Side-chain recognition between a minibinder and a Staufen domain

The target is a double-stranded RNA-binding (DRBM) domain of the Staufen homolog from Aplysia californica, and the binder is a 91-residue minibinder. All structures and effects described here come from computation, and none from experiment.

Target sequence: NPISRLIQIMQAQKKKEPVYTLVTERGLPRRREFIVQVEVEDKTCPGSGPNKKLAKRAAAEAMLQLLGY

Starting design: NVVNLAQKHINVYLKVLPKLEGEPHKIFDKFLGGMRELSNISQDKSLSDKEKIRKMKEDMKQMIRNLEEVKKRHPELAKEAMKKLKELLKQ

Here is the predicted structure of the unmutated complex.
Amino acid sequence: NPISRLIQIMQAQKKKEPVYTLVTERGLPRRREFIVQVEVEDKTCPGSGPNKKLAKRAAAEAMLQLLGY
Amino acid sequence: NVVNLAQKHINVYLKVLPKLEGEPHKIFDKFLGGMRELSNISQDKSLSDKEKIRKMKEDMKQMIRNLEEVKKRHPELAKEAMKKLKELLKQ
Repeated sequence: NPISRLIQIMQAQKKKEPVYTLVTERGLPRRREFIVQVEVEDKTCPGSGPNKKLAKRAAAEAMLQLLGY
Repeated sequence: NVVNLAQKHINVYLKVLPKLEGEPHKIFDKFLGGMRELSNISQDKSLSDKEKIRKMKEDMKQMIRNLEEVKKRHPELAKEAMKKLKELLKQ
């Protein structure tokens, strides 16, 4: 689970926890798209998905890759 | 460096996308697709730094073209975003 992994990494490094923000959502009720961002220190990664949880997960995965994990 | 350039470019997308919620689906999707492509470029380990920078700058140029499509309805947003993108293109 990339969300849990990102939190664990930040805690192990004694850094601030990731901050997630809903950037926008749109589309018809059956085909919603959510865009979430995650902020870690001075870095920001977006993620998208059909619900907030999957968008948050995509953002966390992008952040892990950006950070080299 | 590549990471800093990508981060500055991502921040432009993240400021612009919420302001375009009212735009037609195909216009909004151009910006969303550009943001996704930028993320893919920045994370592509098969690309050299020089190739990543070149592809990111093409993404910036395309974003400027897309901003022209919304400029009449969002003049201050487009002006501000284009200015930042043009600054990044000079790096």

The starting design lays two helices across the target's strands. Along binder helix 1, Val3 meets target Leu66, Gln7 lies against target Lys43 and hydrogen-bonds to the backbone of target Thr44, Ile10 rests on target Pro46, and Leu14 covers target Val23, Gln37 and Thr44. The following loop runs past target Val23, Thr24 and Arg26. From binder helix 2, Phe28, Leu32 and Met35 cover a strip formed by target Thr24, Arg26, Glu33, Ile35 and Pro46. Binder Arg36 makes a salt bridge with target Glu33 and a hydrogen bond to target Ser48, and binder Gln43 reaches Gln65 on a target helix.

Round 1. F28S seems, in the prediction, to hurt binding severely. Phe28, in binder helix 2, lies against target Thr24 and Arg26, where a broad ring can cover the threonine methyl group and the long arginine side chain. With serine, the binder cannot be placed reliably on the target. A small polar group probably leaves too much of this surface uncovered. The starting design remains the running best.

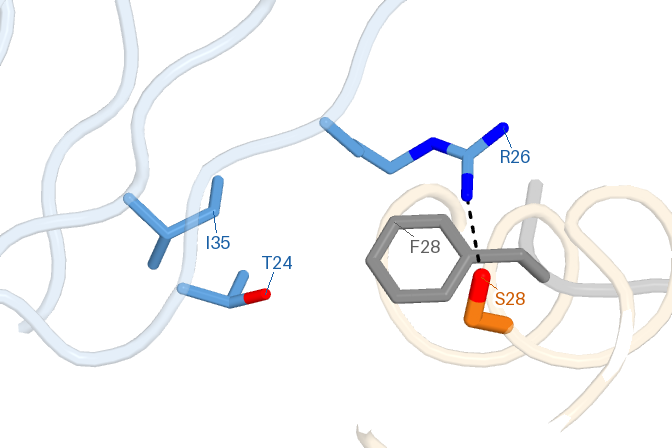
F28S beside target Thr24, Arg26 and Ile35, with the old side chain in gray, the new one in orange and target residues in blue. In every panel, a dashed line is a polar contact in that particular model; the text counts only contacts that most of the models share.

Round 2. With F28E, predicted binding suffers greatly. Glutamate might in principle pair with target Arg26, but no dependable arrangement of the complex emerges. Taken with the serine result, this suggests that the site needs the ring's nonpolar bulk and that a complementary charge cannot replace it. The binder keeps Phe28.

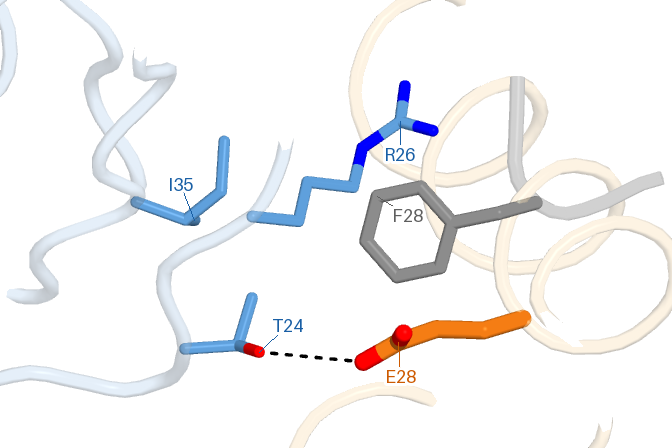
F28E with target Thr24, Arg26 and Ile35.

Round 3. The L14F variant, set against the running best, is predicted to be a weaker binder. Leu14, in binder helix 1, fits among target Val23, Gln37 and Thr44. Phenylalanine is also hydrophobic, but it is larger and flatter and may not fit the same space. The variant's placement is too uncertain to confirm this, and leucine stays.

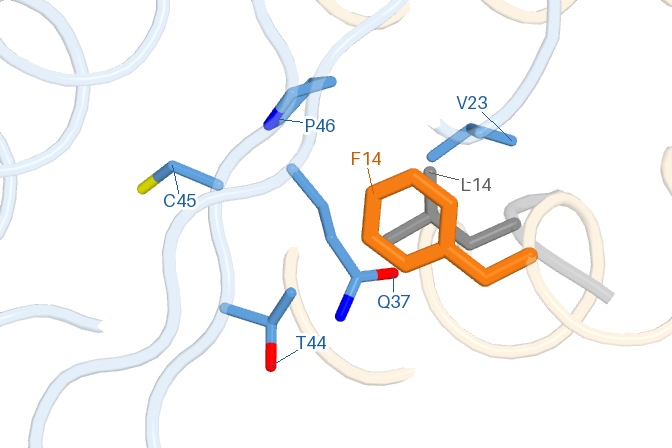
L14F among target Val23, Gln37, Thr44, Cys45 and Pro46.

Round 4. The P18L variant is expected to bind the target far worse. Binder Pro18 sits in the loop after helix 1 and touches target Val23, whereas the leucine variant has no trustworthy bound position. Proline restricts the backbone, so it may shape the loop in a way that leucine cannot. The mutation is dropped.

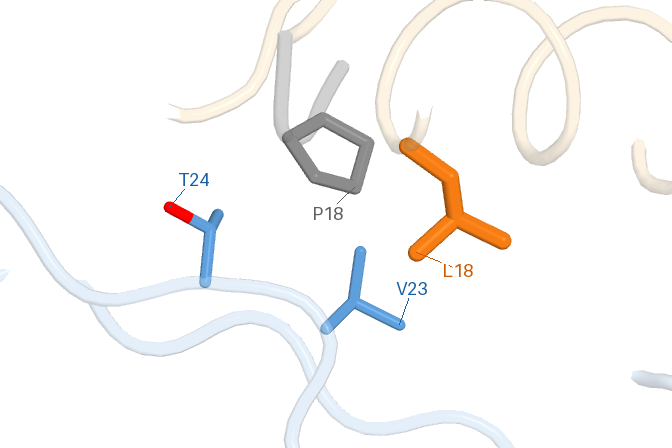
P18L next to target Val23 and Thr24.

Round 5. In silico, I10A should leave affinity about where it is. Ile10, in binder helix 1, rests on target Pro46. Alanine still reaches that ring, and binder Leu14 now touches it too, which may make up for the lost bulk. The running best keeps isoleucine.

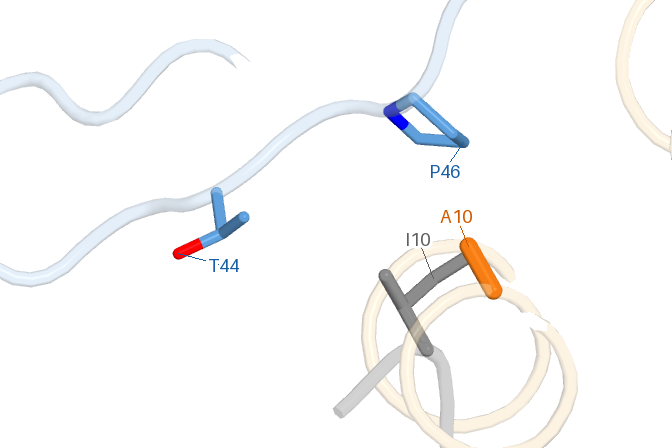
I10A with target Thr44 and Pro46.

Round 6. L20E gives a far worse predicted binder. Leu20, in the binder loop, only grazes target Arg26, yet with glutamate the docking becomes uncertain. So faint a contact does not explain so large a loss; the leucine may help to organize the binder's own loop. It is retained.

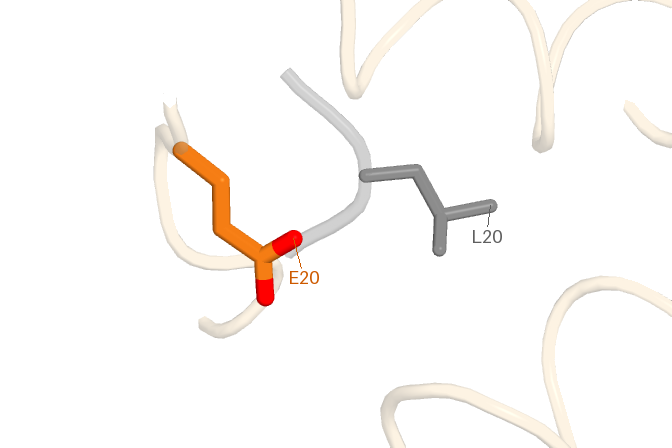
L20E laid onto the earlier design's pose, with no target residue close enough to be drawn.

Round 7. S39L seems to help modelled binding greatly. Ser39, in binder helix 2, hardly reaches target Pro46, while leucine settles against it. Binder Leu14 also gains contact with that proline and gives up target Gln37. The likely benefit is a fuller hydrophobic enclosure of the proline ring, to which a short hydroxyl side chain contributes little. The S39L variant becomes the running best.

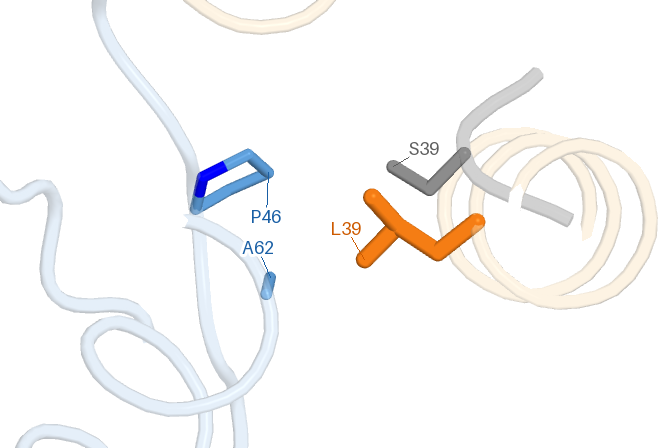
S39L with target Pro46 and Ala62.

Round 8. In the case of K30R, computed binding suffers badly. Lys30, in binder helix 2, has no persistent contact with the target, and arginine preserves its charge. Even so, the variant cannot be docked with confidence. The contacts offer no explanation, and lysine stays.

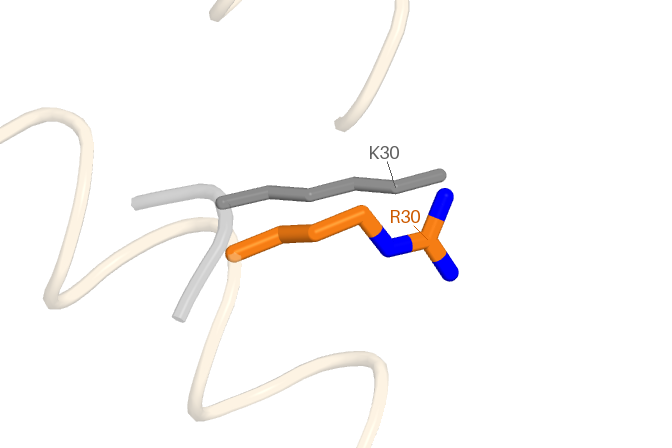
K30R, with no target residue near enough to be shown.

Round 9. The H25E variant, set against the running best, is predicted to be a stronger binder. His25, at the start of binder helix 2, lies against target Gly27, whereas glutamate only brushes target Arg26 and Gly27. Closer packing therefore seems an unlikely cause. A negative charge may suit the neighborhood of target Arg26 and Arg31, although no salt bridge appears. H25E is carried forward with S39L.

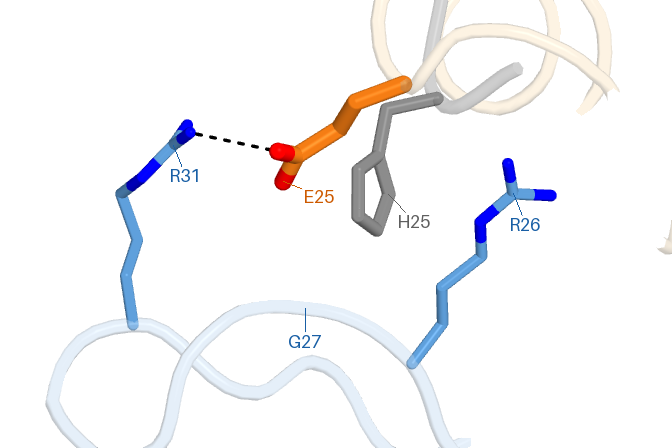
H25E near target Arg26, Gly27 and Arg31.

Round 10. The Q43G variant is expected to bind the target better. Gln43, in binder helix 2, leans on target Gln65, and glycine keeps only a trace of that contact. Elsewhere, binder Leu39 gains target Ala62 and binder Val3 gains target Lys43. Removing the side chain may let the helices seat more closely, outweighing the usual cost of glycine in a helix. Q43G joins the running best.

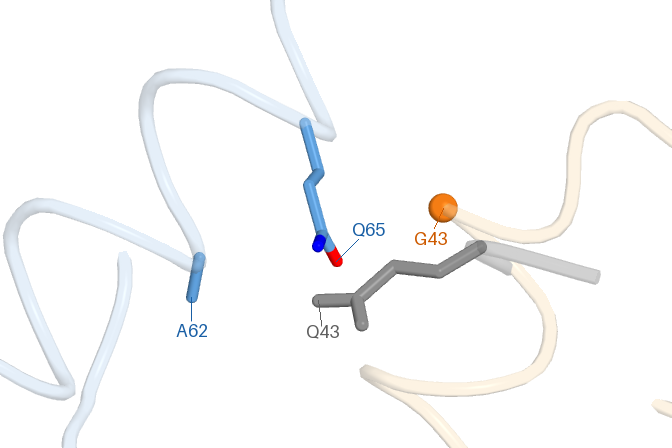
Q43G opposite target Ala62 and Gln65.

Round 11. In silico, L20R should lower affinity for the target. In the running best, the backbone of binder Leu20 hydrogen-bonds to target Arg26. The new arginine instead lies against that residue and bonds to the backbone of target Glu25. Binder Asp29 gains a salt bridge with target Arg26, but binder Glu23 loses its backbone hydrogen bond to it. The new polar pairs apparently do not repay the disturbance to the loop. Charges of both signs have now fared worse than leucine, which stays.

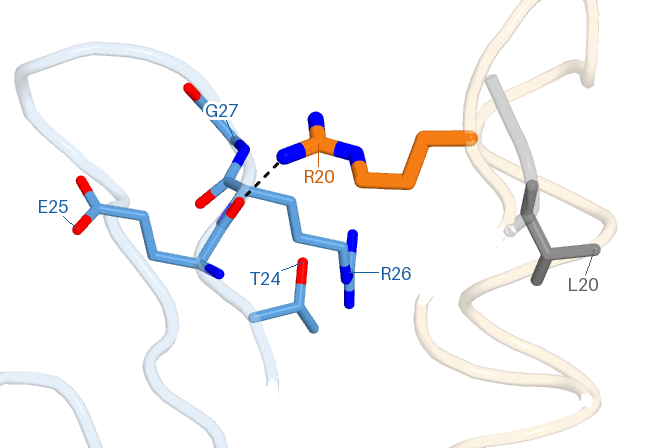
L20R with target Thr24, Glu25, Arg26 and Gly27.

Round 12. A6E yields a worse binder in the calculation. Ala6, in binder helix 1, just skims target Leu66. Glutamate makes fuller contact there, while binder Phe28 loses the contact it has with target Ile35 in the running best. Holding a carboxylate against a nonpolar side chain probably costs more in lost hydration than the contact returns. Alanine is kept.

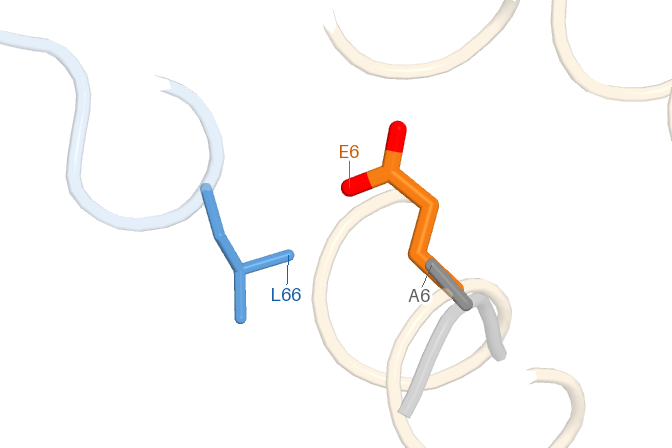
A6E beside target Leu66.

Round 13. L17F seems to matter little for predicted binding. Leu17, at the end of binder helix 1, touches target Ile35, and so does phenylalanine. Binder Met35 gains contact with that isoleucine as binder Phe28 and Leu32 lose it. The hydrophobic cover appears to be redistributed without net benefit, and the running best is unchanged.

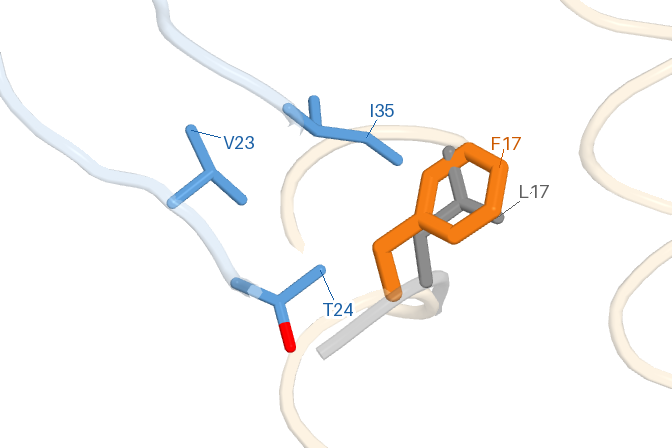
L17F with target Val23, Thr24 and Ile35.

Round 14. When P18L is made again, now in the running best with its three mutations, predicted binding suffers heavily. Leucine preserves the contact with target Val23, but binder Leu14 loses target Thr44, and the backbone of binder Glu23 loses its hydrogen bond to target Arg26. Because the local contact survives while others fail, proline's value probably lies in setting the course of the chain. It stays.

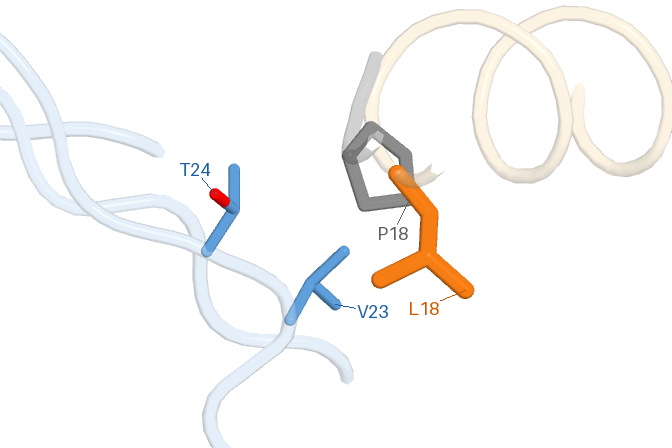
P18L with target Val23 and Thr24.

Round 15. The H74K variant, set against the running best, is computed to be a roughly equivalent binder. Position 74 lies in a binder loop, and neither histidine nor lysine makes lasting contact with the target, which is consistent with the neutral result. The mutation is not carried forward.

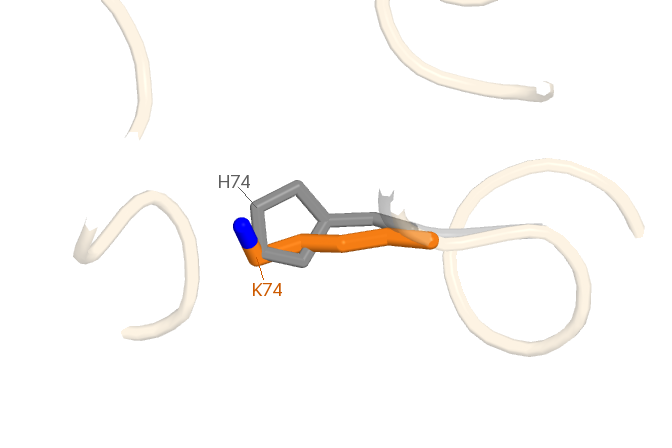
H74K, with no target residue within drawing distance.

Round 16. The L17E variant is expected to bind the target worse. Like binder Leu17, glutamate touches target Ile35, and it adds contact with target Thr24 and a salt bridge with target Arg26. However, binder Leu20 loses its backbone bond to that arginine, and binder Asp29 comes near the like charge of target Glu33. Binder Ile10 and Leu14 leave target Pro46, the former moving to target Cys45, as binder Tyr13 reaches the proline. The salt bridge seems to come at the price of a poorer overall fit, so leucine remains.

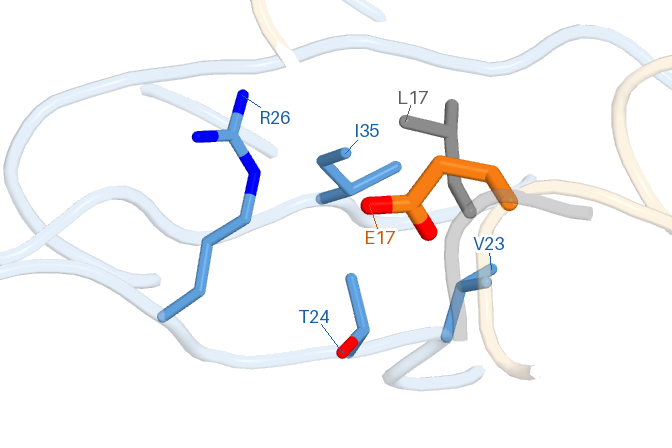
L17E among target Val23, Thr24, Arg26 and Ile35.

Round 17. In silico, L32F should lower affinity sharply. Leu32, in binder helix 2, lies across target Glu33 and Ile35. Phenylalanine keeps the isoleucine but exchanges the glutamate for target Ser48. Binder helix 1 also loosens, with Ile10, Leu14 and Leu17 losing target Pro46, Val23 and Ile35, respectively. The larger ring plausibly props the binder away from the strands. The mutation is set aside.

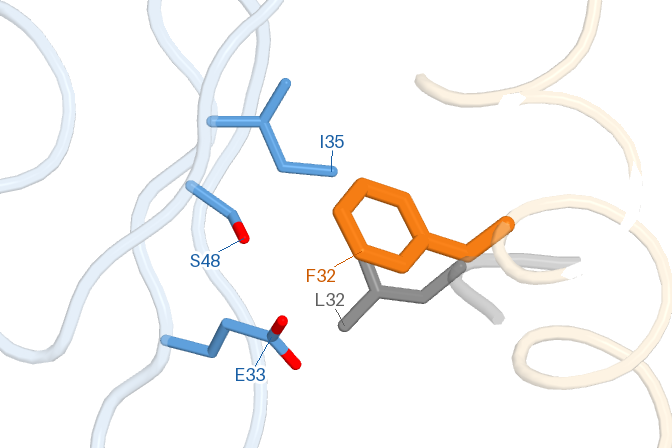
L32F with target Glu33, Ile35 and Ser48.

The best design overall combines H25E, S39L and Q43G. It is predicted to bind far better than the starting design, and its interface is modelled with confidence.

Final design: NVVNLAQKHINVYLKVLPKLEGEPEKIFDKFLGGMRELLNISGDKSLSDKEKIRKMKEDMKQMIRNLEEVKKRHPELAKEAMKKLKELLKQ

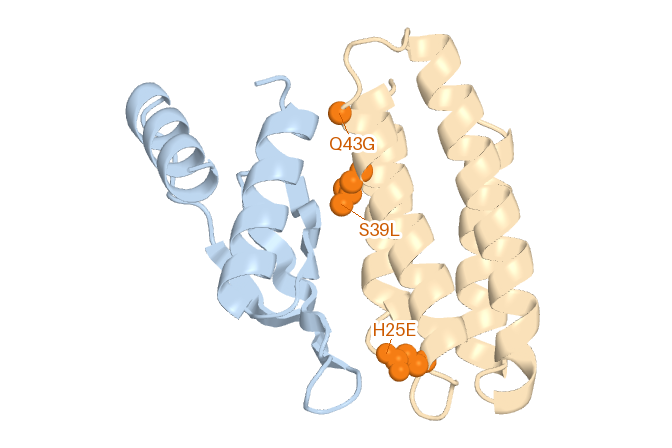
The whole final complex, with the target in pale blue, the binder in pale orange and the side chains that differ from the start as orange spheres.

The predictions favor a binder that covers target Val23, Ile35 and Pro46 with nonpolar side chains of well-matched size. On the binder, this means leucine at positions 14, 32 and 39 and an aromatic ring at 28, with Met35 also over the target's proline. There is more latitude at binder position 10, which accepts alanine, and at 17, which accepts phenylalanine. Binder Val3, Gln7 and Arg36 supply further contacts in both the starting and final designs, although they, like Met35, are not varied.

Around this core, the predictions favor a binder loop that keeps Pro18 and Leu20 and offers backbone hydrogen bonds to target Arg26, together with glutamate at binder position 25 and glycine at 43. They disfavor phenylalanine at binder positions 14 and 32, serine or glutamate at 28, glutamate at 6 and 17, either charge at 20 and, for reasons that remain unclear, arginine at 30. A new salt bridge to target Arg26 is not expected to help when it displaces the loop's backbone hydrogen bonds.